Scientist: The target is a peptidylprolyl isomerase from Aphanomyces astaci, possibly just one domain: MELSKTIGEQSIVGVKVDLATQCKAQGNEAFKSKEFRRAEGYYKKGLQFLEAPQTCQYSQEELMTVGPVLATLHVNIAACCLQGSTVDSAKCILHCTQAIKHDPLNVKAWYRRSQAFMKQKEFALAKDDVTHALGLDQQPSTSIVTLRRHLVALQAASAKVKAAEIASFQHIFRS

The starting binder is a nanobody: DVQLVESGGGLVQPGGSLRLSCAASESTIRKYSMAWYRQGPGEQRELVAVIGIVGYTKYADSVKGRFTISRDNAKNMVYLLMSNLRPEDTAVYYCNRLRYGPWGQGTQVTVSS

Co-folded model of the target and the binder:
């Protein structure tokens, strides 16, 4: 590593972010090819570059740079967890929660956690998260149309379960 | 398969209250309707309360207004809060998934002055 003022002023944090960004790009390539386990591997490698060592001391200024990258990597891992025939909703929830911790304005993190909660039939938690995503008033990454469609699907799934319960319970007690 | 353990029973005076607990092993009980049943001396086991996946509840007429069923899916717990207890509530209380066959030990509730 060439550590001098003329080389970088490229701080150790800047190097870590560059490496994580390369991992993100490799992960995105694998994701486009539908190689979701390989994509996840690259995103995790990116996280490893950004995880604090034993001292774990990012300044507030450094966190402003590192936090959004950490959040994006976690959101991308969460997307991998939602793919395929066997959805890992628990893992998706964990990574979305980390993404929200690092960047609470990340609309995709709230959206994907809502999708995972819906898979677990945690309809109240899913509704809270998609409602939060809708309230963030951000446009670039996830459209309001997508969020509203998810909310409608969530409400329909919840209503279907409730209707089945009401019907199932109607004559269950001895008269 | 899910293991269910009932607790919280005891001796209580008429008008008293008890909260029964049902602990499930780590499993997917969040996917099922859960119920409390009871069996008094010389009686058949009867359904007392049911709670659905989305929280819809229903009660036997004999306990309506006095008993409250609830669930905590994060802790894998189901509860029965019993208020204004009467001698006819004396029974062994069982927790189970609705219409599931295997039974646990239950927990004894005795209402006596």
């Amino acid at each position: 590593m060439e550590l001098s003022k003329t080389i970088g002023e490229q701080s150790i944090v800047g190097v870590k972010v560059d490496l994580a960004t390369q991992c993100k790009a490799q992960g995105n390539e694998a994701f486009k090819s539908k190689e979701f386990r390989r994509a996840e591997g690259y995103y995790k490698k990116g996280l490893q570059f950004l995880e604090a060592p034993q001292t774990c001391q990012y300044s507030q200024e450094e966190l402003m740079t590192v936090g959004p990258v950490l959040a994006t990597l976690h959101v991308n891992i969460a997307a991998c967890c939602l793919q395929g025939s066997t959805v890992d909703s628990a893992k998706c929830i964990l990574h979305c929660t980390q993404a929200i911790k690092h960047d609470p304005l990340n609309v995709k993190a709230w959206y994907r956690r809502s999708q995972a909660f819906m898979k677990q039939k945690e309809f109240a938690l899913a509704k809270d998260d998609v409602t939060h995503a809708l309230g963030l008033d951000q446009q670039p990454s996830t459209s309001i149309v997508t969020l509203r469609r998810h909310l409608v699907a969530l409400q329909a799934a919840s209503a279907k379960v409730k209707a089945a319960e009401i019907a199932s319970f109607q004559h269950i007690f001895r008269s | 398969d899910v293991q269910l353990v009932e607790s919280g029973g005891g001796l209580v005076q008429p008008g008293g209250s008890l909260r029964l607990s049902c602990a499930a092993s780590e499993s997917t009980i969040r996917k099922y309707s859960m119920a409390w049943y009871r069996q008094g001396p010389g009686e058949q086991r009867e359904l007392v309360a049911v709670i659905g996946i989305v929280g819809y509840t229903k009660y036997a007429d004999s306990v309506k207004g006095r008993f409250t069923i609830s669930r905590d899916n994060a802790k894998n717990m189901v509860y029965l809060l019993m208020s204004n207890l009467r001698p006819e509530d004396t029974a062994v209380y069982y927790c189970n998934r609705l219409r599931y066959g295997p039974w646990g030990q239950g927990t004894q509730v005795t209402v006596s002055s």

How does it sit?

Colleague: Every structure and outcome here is computed, not measured. Numbering runs sequentially along each chain, so residues we discuss from 120 upward are the target's, and lower numbers are the nanobody's. CDR2 lies along the target's helix from V161 to F169, with backbone hydrogen bonds from I53 and V54 to E165. S33 in CDR1, V50 and Y56 in CDR2, and L98 in CDR3 surround F169. K58 and R99 add hydrogen bonds nearby, while framework residues L47 and A60 meet F173.

Scientist: Y59 in CDR2 only grazes the target's F173. Does Y59F improve the fit?

Colleague: No, predicted binding is about the same, so Y59 stays. Phenylalanine grazes F173 too, which suggests the hydroxyl contributes little.

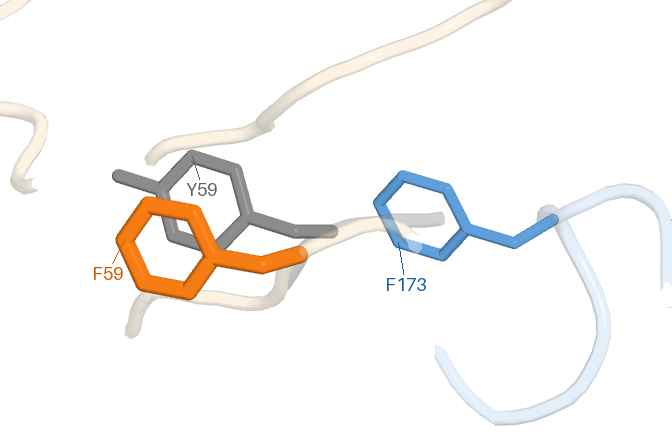
Y59F beside F173, with the old side chain gray, the new one orange and target residues blue. Only one of the repeated predictions is pictured each time, with dashes for its possible hydrogen bonds; the description keeps to bonds found in a majority of the models.

Scientist: G52 in CDR2 lightly brushes E165 and F169. Does G52V make a weaker binder?

Colleague: Yes, much weaker in the prediction, with no reliable pose. Glycine may be needed because it lets the loop lie close to the helix, or bend in a way other residues resist.

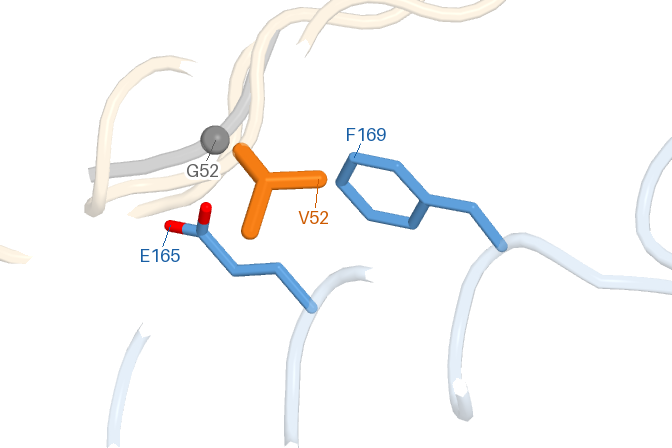
G52V laid onto the earlier design's pose, near the target's E165 and F169.

Scientist: R30 in CDR1 forms a salt bridge with E122. Tell me whether R30Y gains or loses affinity.

Colleague: Neither; predicted affinity hardly moves, and R30 stays. The tyrosine rests against Q120, while I53 loses contact with V161. Apparently the salt bridge is replaceable.

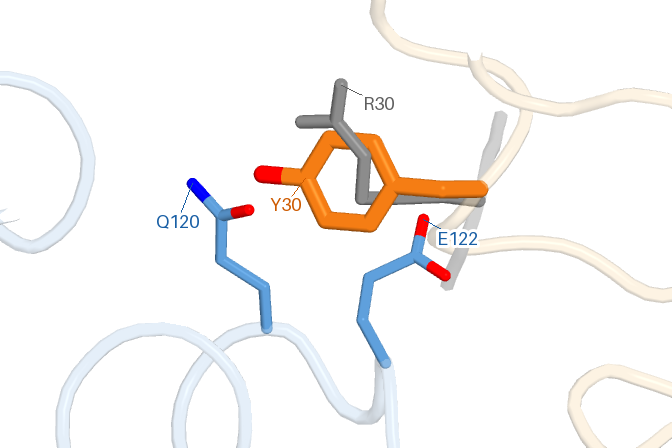
R30Y with the target's Q120 and E122.

Scientist: V54 in CDR2 nestles against F123, V161 and K162, and its backbone bonds to E165. Does V54H improve complementarity?

Colleague: No, predicted binding worsens, and the mutant has no dependable placement. A larger, polar ring probably suits this mostly greasy patch less well than compact valine.

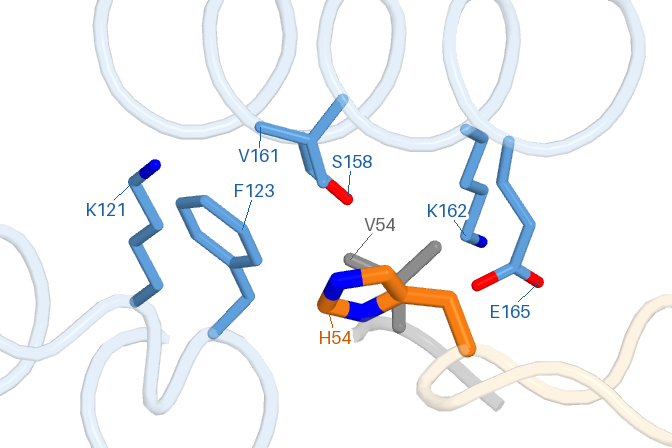
V54H among the target's F123, V161, K162 and E165.

Scientist: Y56 in CDR2 lies against E165, I166 and F169, and G52 skims the helix. Do G52S and Y56F together weaken binding?

Colleague: Yes, predicted binding is far weaker, and no clear pose emerges. Losing glycine again is a plausible cause, but the pair doesn't separate that from losing the tyrosine hydroxyl.

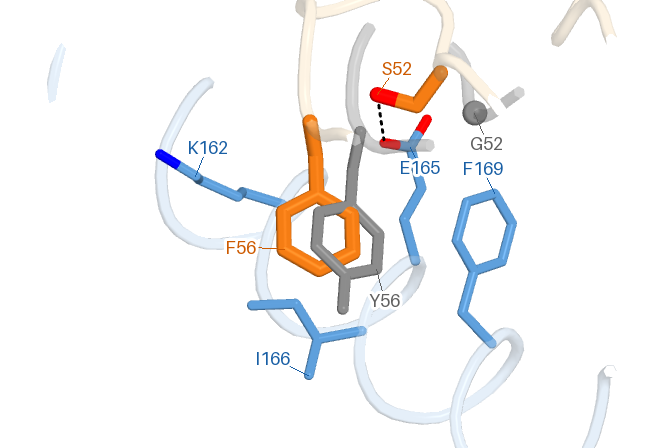
Y56F and G52S with the target's K162, E165, I166 and F169.

Scientist: I53 in CDR2 touches K121 and V161, with a backbone bond to E165. Does I53L gain or lose affinity?

Colleague: Neither, by prediction, so isoleucine stays. Leucine gives up K121 but keeps V161 and the backbone bond. A similarly sized hydrophobic side chain seems to serve equally well.

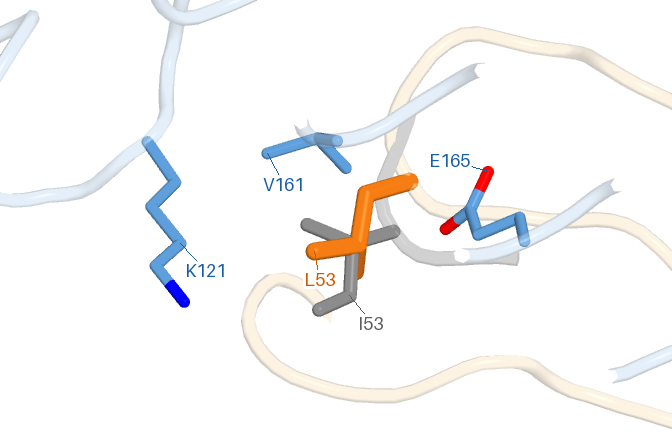
I53L with the target's K121, V161 and E165.

Scientist: S33 touches F169, and V54 occupies the patch by F123 and V161. Does S33L with V54F improve the fit?

Colleague: No, modelled binding worsens, leaving the pose uncertain. Phenylalanine is hydrophobic but may be too bulky at 54, as histidine may have been. S33L could also contribute.

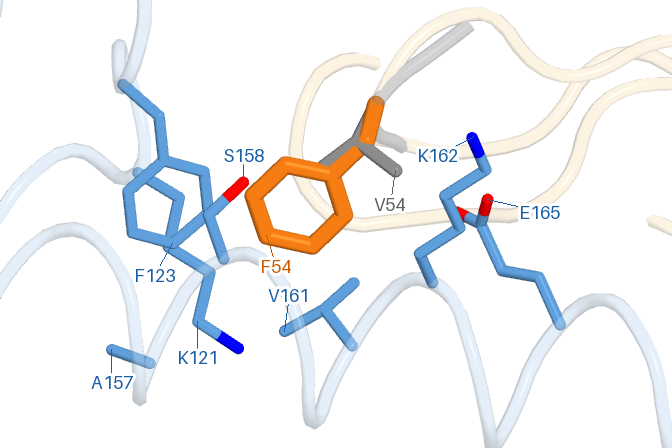
V54F laid onto the earlier design's pose, near the target's F123, V161, K162 and E165.

Scientist: G52 and Y59 have only glancing contacts, with the helix and F173 respectively. Would G52A with Y59G be weaker?

Colleague: Yes, it is predicted to be far weaker, without a trustworthy pose. Even a methyl group may be too much at 52, though removing the ring at 59 could also loosen the nanobody's structure.

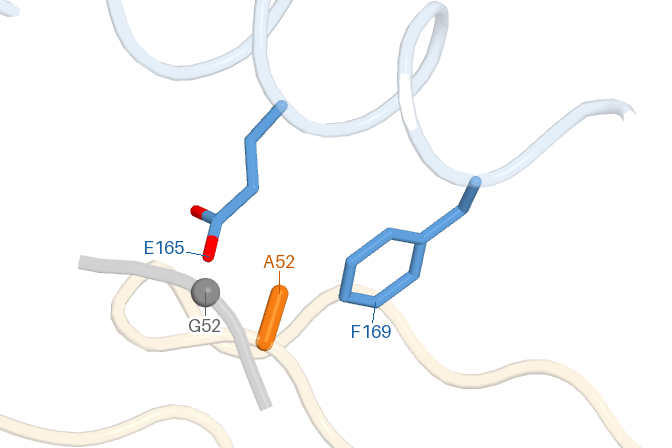
G52A beside the target's E165 and F169.

Scientist: K31 in CDR1 has no lasting contact with the target. Does K31E gain or lose affinity?

Colleague: Neither; the prediction is about level, and K31 stays. Glutamate finds no steady partner either, which may be why reversing the charge matters little. I53 slips away from V161 without evident cost.

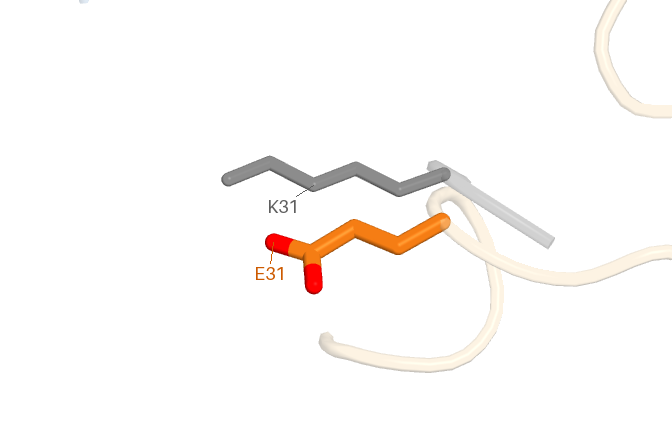
K31E, with no target residue close enough to be drawn.

Scientist: Y56 covers E165, I166 and F169, while R99 hydrogen-bonds to S168, including its backbone. Does Y56F with R99G improve complementarity?

Colleague: No, computed binding worsens, and the placement is unresolved. Glycine cannot make arginine's side-chain bonds, a plausible cost, but the share due to Y56F is unknown. The starting design is still the best design so far.

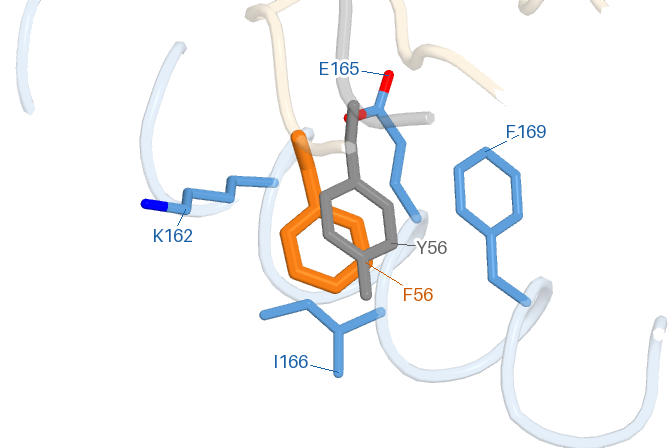
Y56F with the target's K162, E165, I166 and F169.

Scientist: G55 in CDR2 just brushes E165. Does G55Y make a weaker binder?

Colleague: Not weaker; it is predicted to be stronger, and becomes the best design so far. The tyrosine hydrogen-bonds to E122 in a target loop. Its length probably lets CDR2 hold that loop as well as the helix. Unlike G52, this glycine can make way for a large side chain.

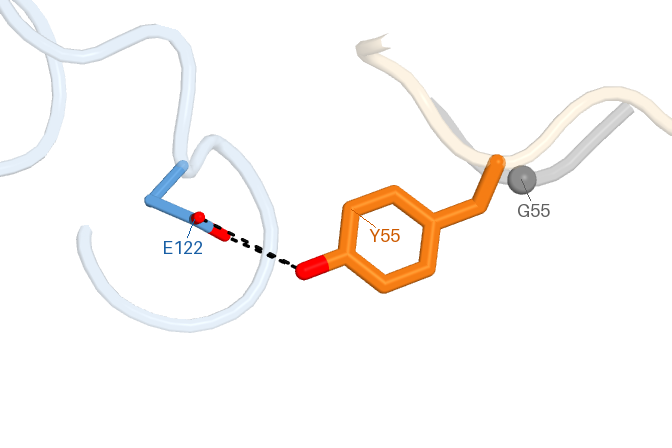
G55Y with the target's E122.

Scientist: Keeping Y55, consider I53H with Y59Q. I53 touches K121 and V161, and Y59 grazes F173. Does the pair gain or lose affinity?

Colleague: It loses predicted affinity and is set aside. Histidine keeps K121 and the backbone bond to E165 but loses V161, while glutamine still grazes F173. Earlier mutants lost V161 contact harmlessly, so the contacts don't explain this well, and either mutation could be responsible.

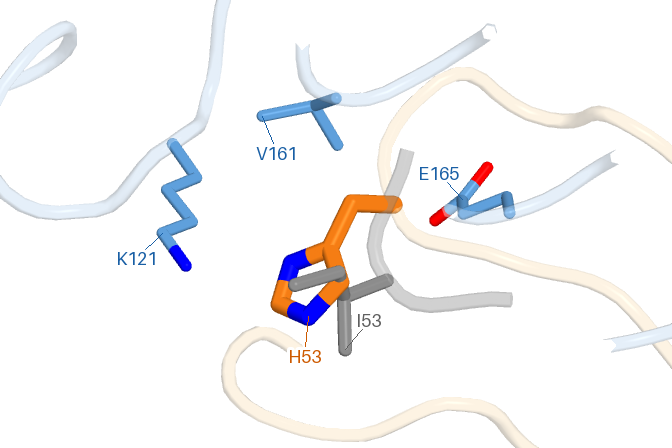
I53H with the target's K121, V161 and E165.

Scientist: V50 now contacts F169, I172 and F173. Does V50A improve complementarity?

Colleague: Yes, predicted binding improves, making this the best design so far. Alanine touches only F169, but Y56 gains a backbone hydrogen bond to E165. Trimming the side chain may let CDR2 settle more snugly against the helix.

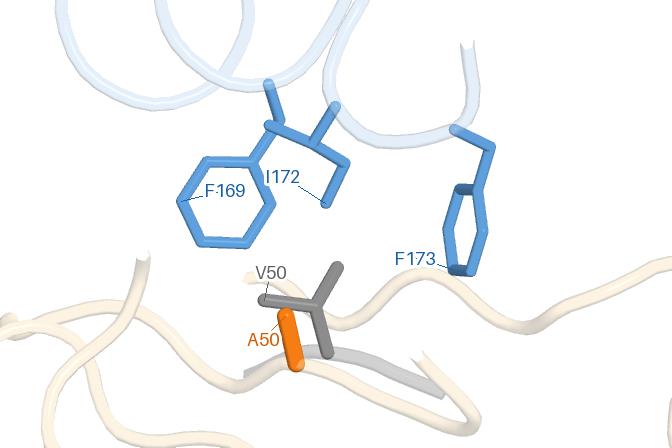
V50A with the target's F169, I172 and F173.

Scientist: With A50 and Y55 in place, S33 touches F169, and Y56 lies against E165, I166 and F169, keeping that backbone bond. Do S33R and Y56T together weaken binding?

Colleague: No, they strengthen it in the prediction, and both enter the best design so far. R33 rests on F169. T56 retains tyrosine's contacts and adds hydrogen bonds to K162 and E165. V54 gains a backbone bond to K162, while L98 leaves F169. A short hydroxyl-bearing side chain seems well placed for these charged neighbours, but neither mutation can be credited alone.

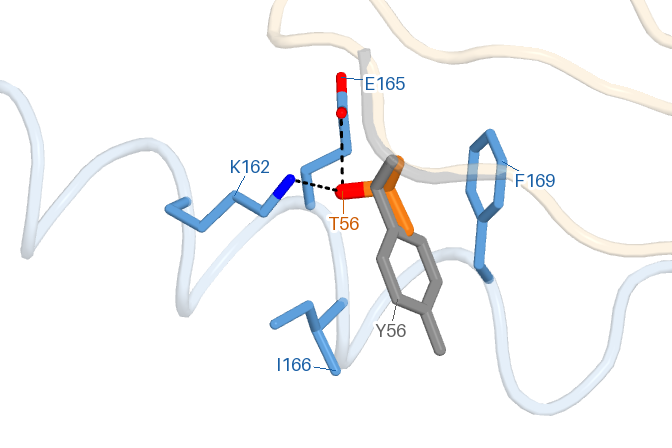
Y56T with the target's K162, E165, I166 and F169.

Scientist: In that design, G52 still skims E165 and F169. Does G52S by itself gain or lose affinity?

Colleague: It loses a great deal of predicted affinity, and no convincing pose remains. Here serine alone is enough. With the valine and alanine mutants, that suggests the position needs glycine's small size or backbone freedom.

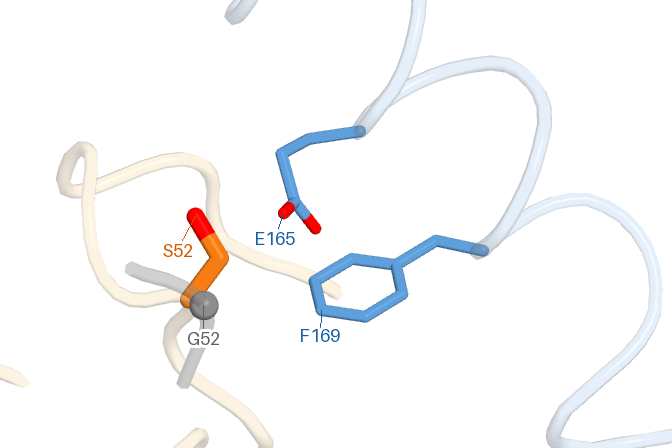
G52S beside the target's E165 and F169.

Scientist: V54 now sits against F123, V161, K162 and E165, with backbone bonds to the last two. Does V54R improve the fit?

Colleague: No, predicted binding is far worse. Arginine keeps those contacts and adds a hydrogen bond to K121's backbone. However, Y55 loses its bond to E122, and R30 loses the hydrogen bond and packing it now has with Q120. The extra bulk probably disturbs the neighbouring contacts, consistent with the histidine and phenylalanine mutants.

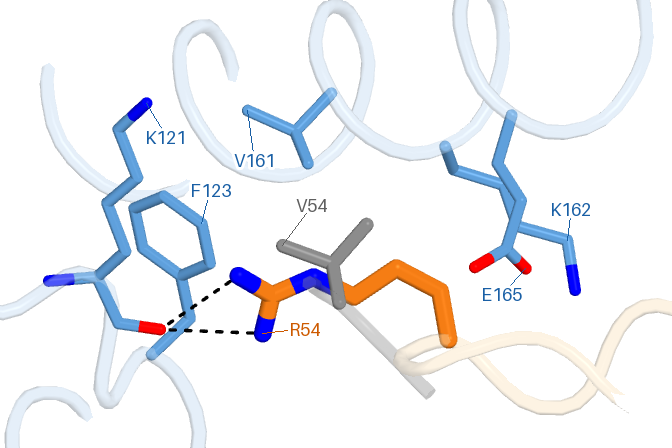
V54R with the target's K121, F123, V161, K162 and E165.

Scientist: I51 in CDR2 makes only a glancing contact with F169. Does I51S make a weaker binder?

Colleague: Yes, a much weaker one by prediction, with no settled pose. So slight a contact hardly explains that. This isoleucine usually points into a nanobody's core, so a small polar replacement may undermine the support for CDR2.

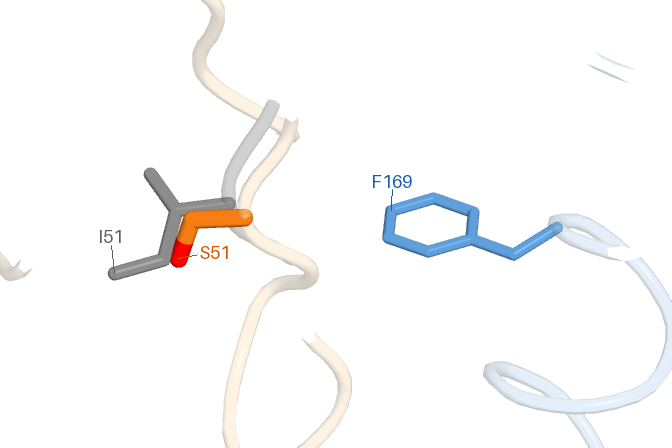
I51S near the target's F169.

Scientist: Which design comes out best overall?

Colleague: The one carrying S33R, V50A, G55Y and Y56T. It is predicted to bind far better than the start, though its modelled interface is only moderately certain. Its sequence is: DVQLVESGGGLVQPGGSLRLSCAASESTIRKYRMAWYRQGPGEQRELVAAIGIVYTTKYADSVKGRFTISRDNAKNMVYLLMSNLRPEDTAVYYCNRLRYGPWGQGTQVTVSS

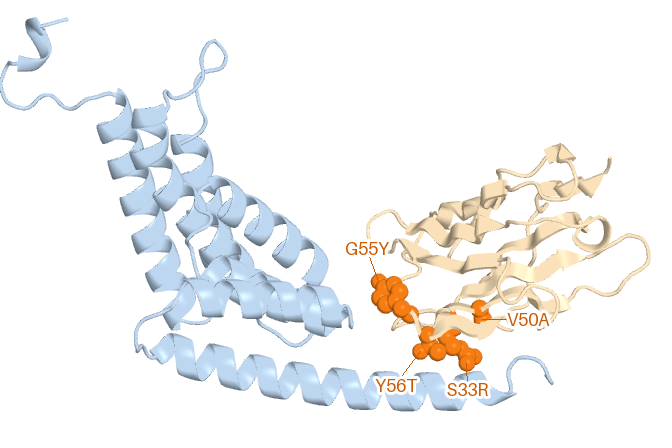
The final complex, with the target pale blue, the binder pale orange and side chains that differ from the start as orange spheres.

Scientist: What does this target want from a binder?

Colleague: The predictions favor a CDR2 that lies close along the helix, with the backbone of positions 53 to 56 hydrogen-bonding to E165. They favor glycine at 52, isoleucine at 51, and isoleucine or leucine at 53. Position 54 suits compact, hydrophobic valine against F123 and V161, while tyrosine at 55 reaches E122. Around F169 they favor a small alanine at 50 and, as a pair, arginine at 33 with threonine at 56, whose hydroxyl can serve K162 and E165.

L47, K58, A60 and R99 hold the stretch from F169 to F173, and R30 and framework N73 bond to Q120 and E122, though most of these were never varied alone. Positions 30, 31 and 59 each tolerate a substitution without predicted gain. The predictions argue against any side chain at 52, bulk at 54 and a small polar residue at 51.